Reading a nanobody interface on a resolvase-like protein

The target is a resolvase-like protein from Kribbella, possibly one domain of it: MFDHPLAYAYLCAYLLPCASEVNRTKERLNAFAAASGLELAATFVEDDARRPLAFERFFRAVVRDQVEVVLLPSLLHVMVLGSPGRIREYFEAATEARIVIIDQDVTNLVGEAIS

The starting binder is this nanobody: QVQLQESGGGLVMTGGSLRLSCAVSGRTDIIATMAWFRQAPGKEREFVSGMNHLSDRTYSADSVKDRFTISRDKTKNTVYLQMNSLKPEDTAVYYCAAAVDPLWSGIPSPSLYNYWGQGTQVTVSS

Co-folded model of the target and the binder:
Amino acid sequence: MFDHPLAYAYLCAYLLPCASEVNRTKERLNAFAAASGLELAATFVEDDARRPLAFERFFRAVVRDQVEVVLLPSLLHVMVLGSPGRIREYFEAATEARIVIIDQDVTNLVGEAIS
Amino acid sequence: QVQLQESGGGLVMTGGSLRLSCAVSGRTDIIATMAWFRQAPGKEREFVSGMNHLSDRTYSADSVKDRFTISRDKTKNTVYLQMNSLKPEDTAVYYCAAAVDPLWSGIPSPSLYNYWGQGTQVTVSS
């Protein structure tokens, strides 16, 4: 029954034009997880750029549950928190999870050189 | 895993300035928030100024916001507190603190900080 590694996802609803686009993004995250052999157990949705409380809950949940992989639609979804490269470096070091970008997964190896 | 060492305290006249330093070593890559607290004799430890390292946003207590500035040097893993227009009521032991959690509303709450320095004494004489 529980034979896939768990993954969590995070996205910012305010970056998307409407609720149906938020739902499509969730569907893409689920499809990516399934294709990657992951169980996407939770998706954290941020709706307040000034007080990113969903990110705080996401961070704590990843640490608490020892999640090894987290999914983002793109690095734009963490830009309000600071530089995307700094956020990635901090998050992966502090949680020991790996951030996977579903829209730019091939570029993850190159993305660290840009930041 | 993280060690904090304050320096720069001392005796200064009213109206003077001091710059405190907090050297950070160890697992600095996991630290998202740093702050300065102070404790005068017989009083509880109080928040002075803090910084979220992910966004570089800073926060200061109302009593010091026009006189004290927190900053950092990323290349030296050092956080500073520039204290200007010092008053006798600023006399205290100043502590550097670091948190793993990225704090926004919790920055003034000392219980949310994981690592603490030993403190440096600041004395402001009249």

The site is mostly helical. It offers the target's nonpolar Pro52, Phe55, Phe59, Leu81, Ile87, Ala93 and Ala94, its aromatic Tyr90, and charged residues including Arg51, Glu56 and Arg60. Numbering runs sequentially along each chain and follows no antibody scheme. All structures and effects on binding described here are computed predictions, with no laboratory measurement behind them.

The starting nanobody is the first working design. Its Leu54, in CDR2, lies against target Ile87 and Tyr90, while Val100, in CDR3, makes a backbone hydrogen bond to that tyrosine. How does L54E+V100A fare?

It comes out behind in the prediction, with no reliable placement on the target. Putting a charge against nonpolar side chains may be costly, but the smaller residue at 100 could also contribute.

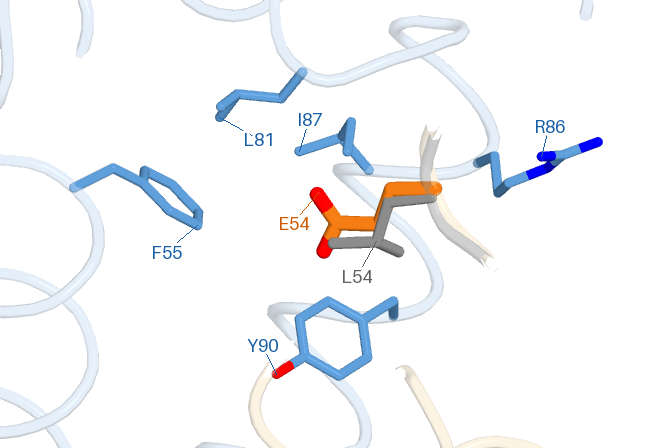
L54E is overlaid on the earlier pose near target Ile87 and Tyr90, with the old side chain gray, the new one orange and target residues blue. These views use one predicted model apiece and draw its polar contacts as dashes; a bond that most other predictions lack is treated as absent in the text.

Binder Arg57, in CDR2, only grazes target Arg50, and binder Leu103, in CDR3, has no steady partner. What follows from R57I+L103I?

This design is superior by the score and becomes the working design. Ile57 makes no lasting contact, Ile103 brushes target Glu56, and binder Pro102 now rests on that glutamate. Removing a positive charge near target Arg50 may help, though neither replacement is tested alone.

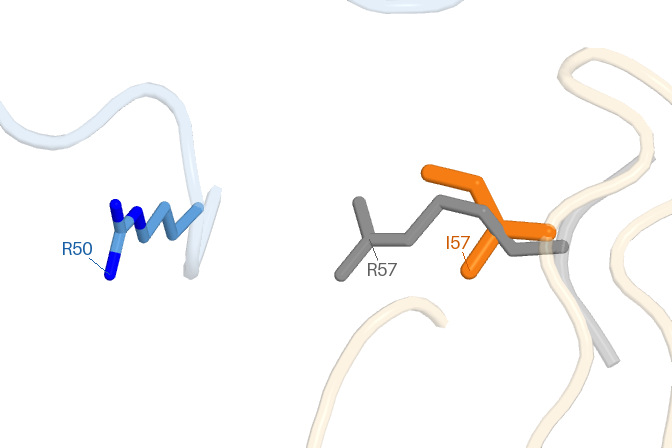
R57I is shown beside target Arg50.

In CDR1, binder Asp29 sits against target Ala93. What does D29N do?

It comes out ahead in the prediction and is kept. Asn29 lies against target Glu89, where a neutral amide is probably more welcome than another negative charge.

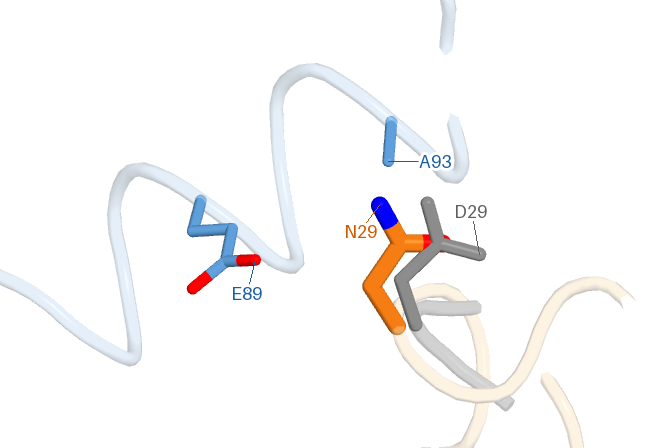
D29N is shown with target Glu89 and Ala93.

With binder Asn29 on target Glu89, and Ala32 of the same loop against target Tyr90, how does N29A+A32Y compare?

It is far inferior by the score, and no dependable pose emerges. A tyrosine may not fit where alanine's methyl group meets the target's ring, although the lost amide at 29 could matter too.

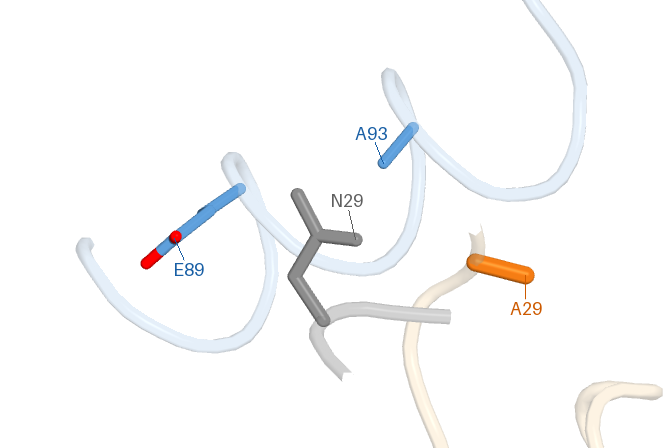
N29A is overlaid on the earlier pose near target Glu89 and Ala93.

In CDR3, Asp101 lightly touches target Phe59, Arg60 and Tyr90, while Gly106 has no steady contact. What comes of D101T+G106D?

The pair comes out ahead in the prediction and joins the working design. Thr101 settles against target Phe59 and Arg60, and Asp106 finds no stable partner. Binder Trp104 gains a backbone hydrogen bond to target Arg51, and binder Ser105 bonds to target Glu56 through backbone and side chain. Binder Asn29 and Pro102 lose their packing on the target glutamates, while framework Lys74 is no longer near the like-charged target Arg86. Threonine plausibly suits a phenyl ring better than aspartate does, but replacing glycine may also steady the loop.

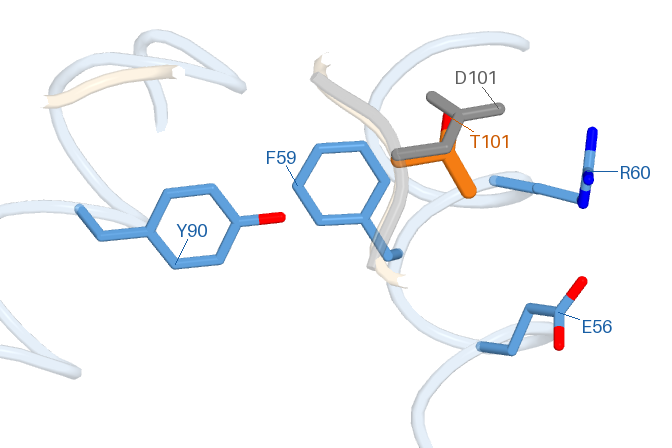
D101T is shown among target Glu56, Phe59, Arg60 and Tyr90.

Binder Asn29 now just skims target Tyr90 and Ala93, and binder Ser105 hydrogen-bonds to target Glu56. Where does N29L+S105P land?

It lands far behind in the prediction. Leu29 meets target Glu89 and Ala93, but Pro105 has no steady contact, and CDR3 loses some of its contacts with target Arg51, Phe59 and Arg60. Target Arg86 gains a backbone hydrogen bond from binder His53, along with like-charged neighbours in framework Arg72 and Lys74. Proline has neither a backbone NH nor a hydroxyl, making it the likelier culprit.

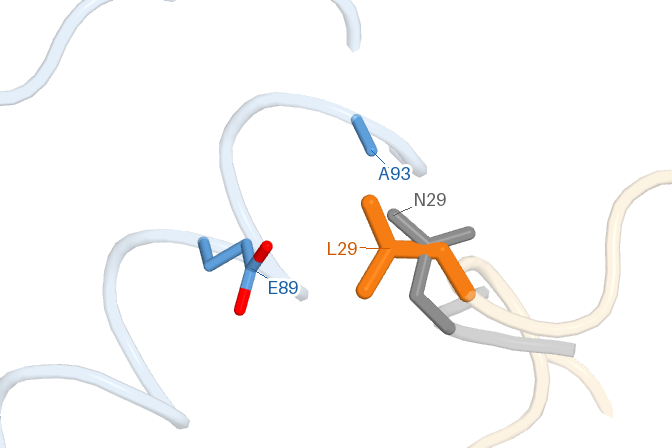
N29L is shown with target Glu89 and Ala93.

Binder Thr101 rests on target Phe59 and Arg60. Binder Trp104 spans target Arg51, Pro52, Phe55, Glu56 and Leu81, with backbone hydrogen bonds to Arg51 and Glu56. What happens with T101L+W104H?

The design is much inferior by the score, and its pose shifts. Leu101 touches target Glu56 and Phe59, while His104 retains only target Pro52. Binder Pro102 leaves target Phe59, and binder Ser105 loses its hydrogen bonds. Histidine is probably too small and polar to stand in for tryptophan, though the leucine may also displace the loop.

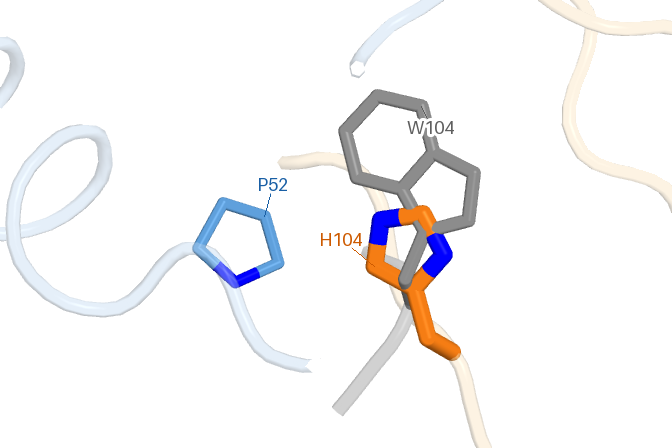
W104H is shown by target Pro52, with the old binder overlaid on the new pose.

Binder Ile30, in CDR1, lies on target Ala93 and Ala94. What is the effect of I30L?

It comes out far behind in the prediction, without a trustworthy pose. These side chains match in size and differ in branching, so isoleucine's shape seems to matter, either for fitting the alanines or for supporting CDR1.

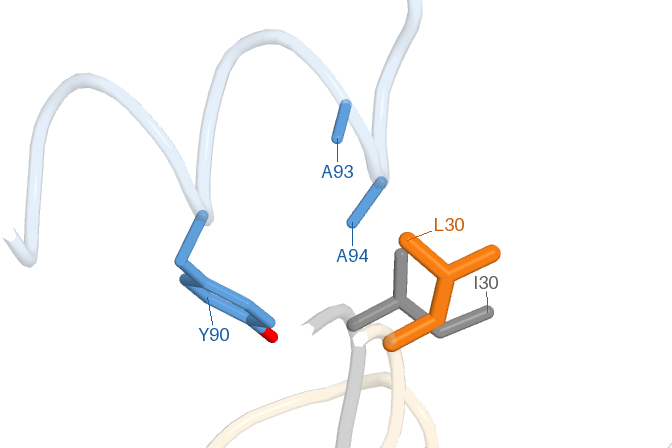
I30L is shown with target Tyr90, Ala93 and Ala94.

Binder Val100 has its backbone hydrogen bond to target Tyr90, and binder Ile103 grazes target Glu56 and Arg60. How does V100P+I103L perform?

It is superior by the score and is carried forward, returning position 103 to its original leucine. Pro100 keeps the hydrogen bond, and Leu103 only brushes target Glu56. The contacts do not explain the gain; proline might stiffen CDR3 in a useful shape.

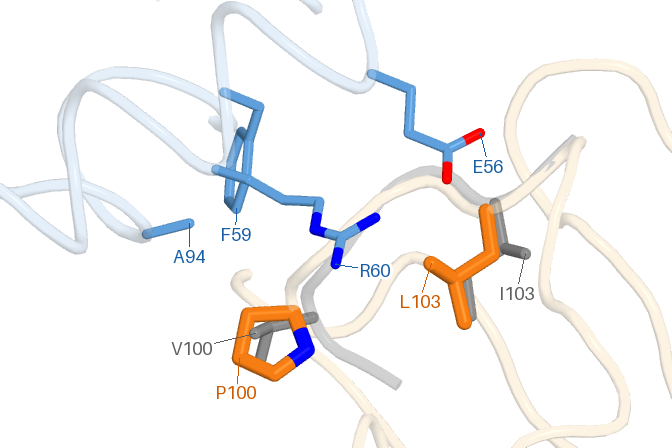
V100P+I103L is shown with target Glu56, Phe59, Arg60 and Ala94.

Binder Leu54 now makes only glancing contact with target Phe55, Leu81, Ile87 and Tyr90. How does L54I compare?

The two are about level by the score, so the working design keeps leucine. Ile54 rests on target Leu81, while binder Pro100 and Leu103 settle against target Phe59 and Glu56 respectively. This loosely fitting position apparently accepts either nonpolar shape.

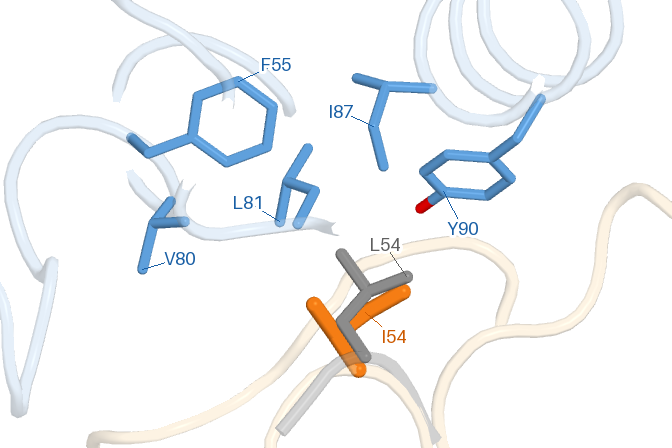
L54I is shown among target Phe55, Val80, Leu81, Ile87 and Tyr90.

Given binder Pro100's backbone bond to target Tyr90, and binder Thr101's place on target Phe59 and Arg60, what does P100L+T101R bring?

The prediction puts it far behind and cannot place it with confidence. A long cation beside target Arg60 could bring crowding and repulsion, and losing proline may loosen the loop.

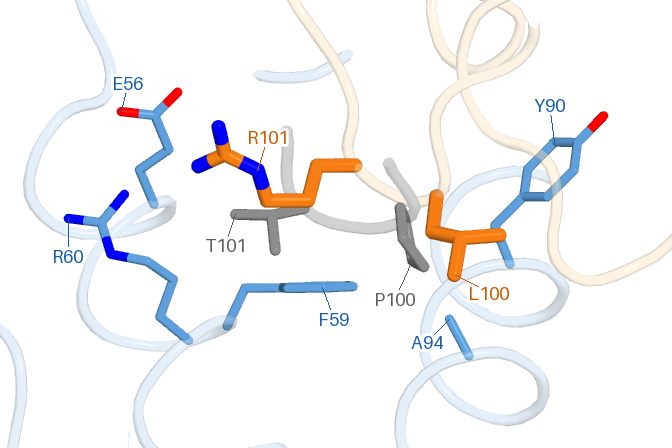
P100L+T101R is shown with target Glu56, Phe59, Arg60, Tyr90 and Ala94.

Binder Arg27, in CDR1, hydrogen-bonds to the backbone of target Ala93, and binder Pro102 nestles against target Phe55 and Phe59. What about R27K+P102S?

By the score it is greatly inferior, and its placement is uncertain. Serine presumably cannot reproduce the fit of proline's ring against the aromatic faces, and the shorter lysine may miss arginine's hydrogen bond.

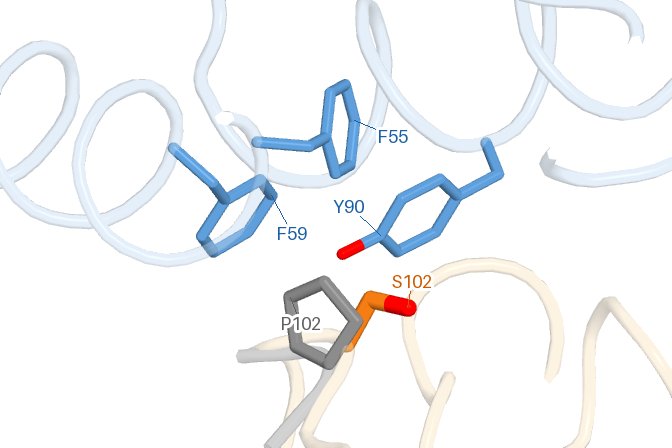
P102S is shown beside target Phe55, Phe59 and Tyr90.

Binder Thr101 still contacts target Phe59 and Arg60, and binder Ser105 still bonds to target Glu56. How does T101Y+S105A turn out?

It comes out far behind in the prediction, with no convincing pose. Tyrosine may be too bulky, while alanine lacks the hydroxyl that serine offers the glutamate. Either could be responsible.

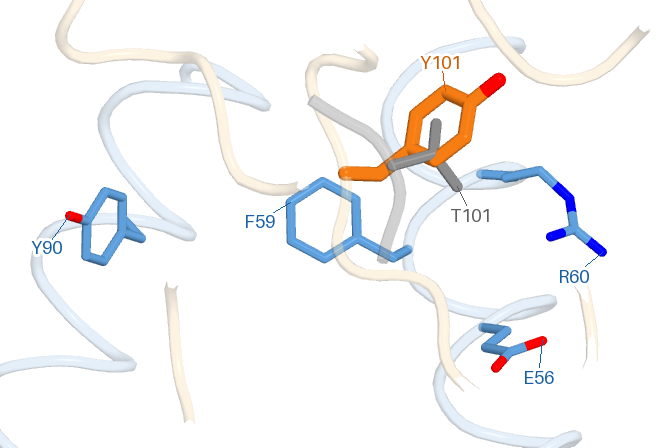
T101Y is shown among target Glu56, Phe59, Arg60 and Tyr90.

Binder Thr101 has those same partners, and binder Trp104 covers target Pro52, Phe55, Glu56 and Leu81 while keeping its backbone bonds. What results from T101I+W104M?

This design is far inferior by the score and yields no reliable complex. Flexible methionine is probably a poor substitute for a broad, flat ring, but isoleucine also adds bulk and removes a hydroxyl at 101.

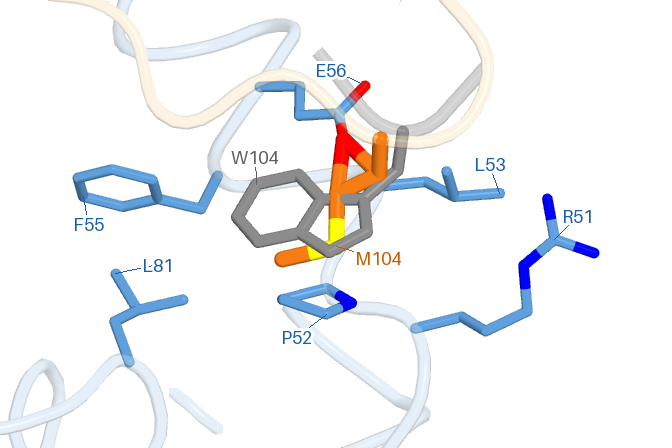
W104M is shown with target Arg51, Pro52, Leu53, Phe55, Glu56 and Leu81.

Binder Ser105 engages target Glu56 through both backbone and side chain. What does S105E do on its own?

It comes out behind in the prediction. Glu105 keeps the backbone bond, touches target Leu53 and forms a salt bridge with target Arg57. However, the side-chain bond to target Glu56 disappears, as does binder Trp104's backbone bond to target Arg51. The new salt bridge apparently does not repay those losses.

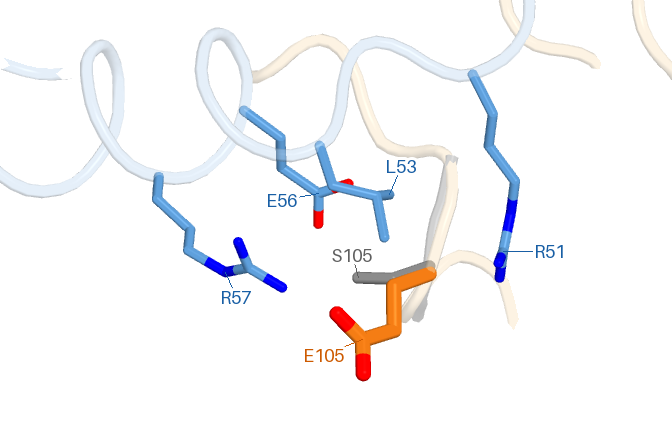
S105E is shown with target Arg51, Leu53, Glu56 and Arg57.

The best design overall carries D29N+R57I+V100P+D101T+G106D. It is far superior to the start by the score, and its interface is predicted with confidence.

Its sequence is: QVQLQESGGGLVMTGGSLRLSCAVSGRTNIIATMAWFRQAPGKEREFVSGMNHLSDITYSADSVKDRFTISRDKTKNTVYLQMNSLKPEDTAVYYCAAAPTPLWSDIPSPSLYNYWGQGTQVTVSS

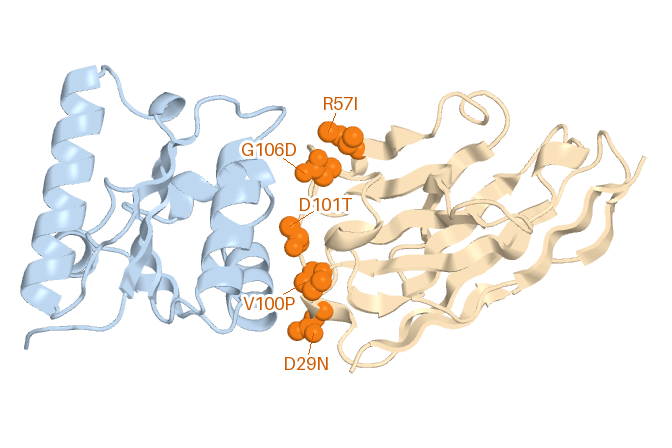
The final complex shows the target in pale blue and the binder in pale orange, with side chains that differ from the start as orange spheres.

The predictions favor a binder whose CDR3 carries most of the interface. That means Pro100 with its backbone bond to target Tyr90, compact Thr101 on target Phe59 and Arg60, Pro102's ring against target Phe55 and Phe59, and broad Trp104 across target Pro52, Phe55, Glu56 and Leu81. Binder Ser105 supplies a small hydrogen-bond donor for target Glu56, and binder Leu112 leans on target Arg60. In CDR1, they favor Arg27 reaching the backbone of target Ala93, neutral Asn29, beta-branched Ile30 on the target alanines, and small Ala32 against target Tyr90.

The clearest things to avoid, by these predictions, are leucine at binder position 30 and an acidic side chain at 29 or 105, since each is isolated by a single replacement. Paired replacements also argue, less conclusively, against extra bulk at 32 or 101, a negative charge at 54, a smaller side chain at 104, and giving up the proline at 100 or 102.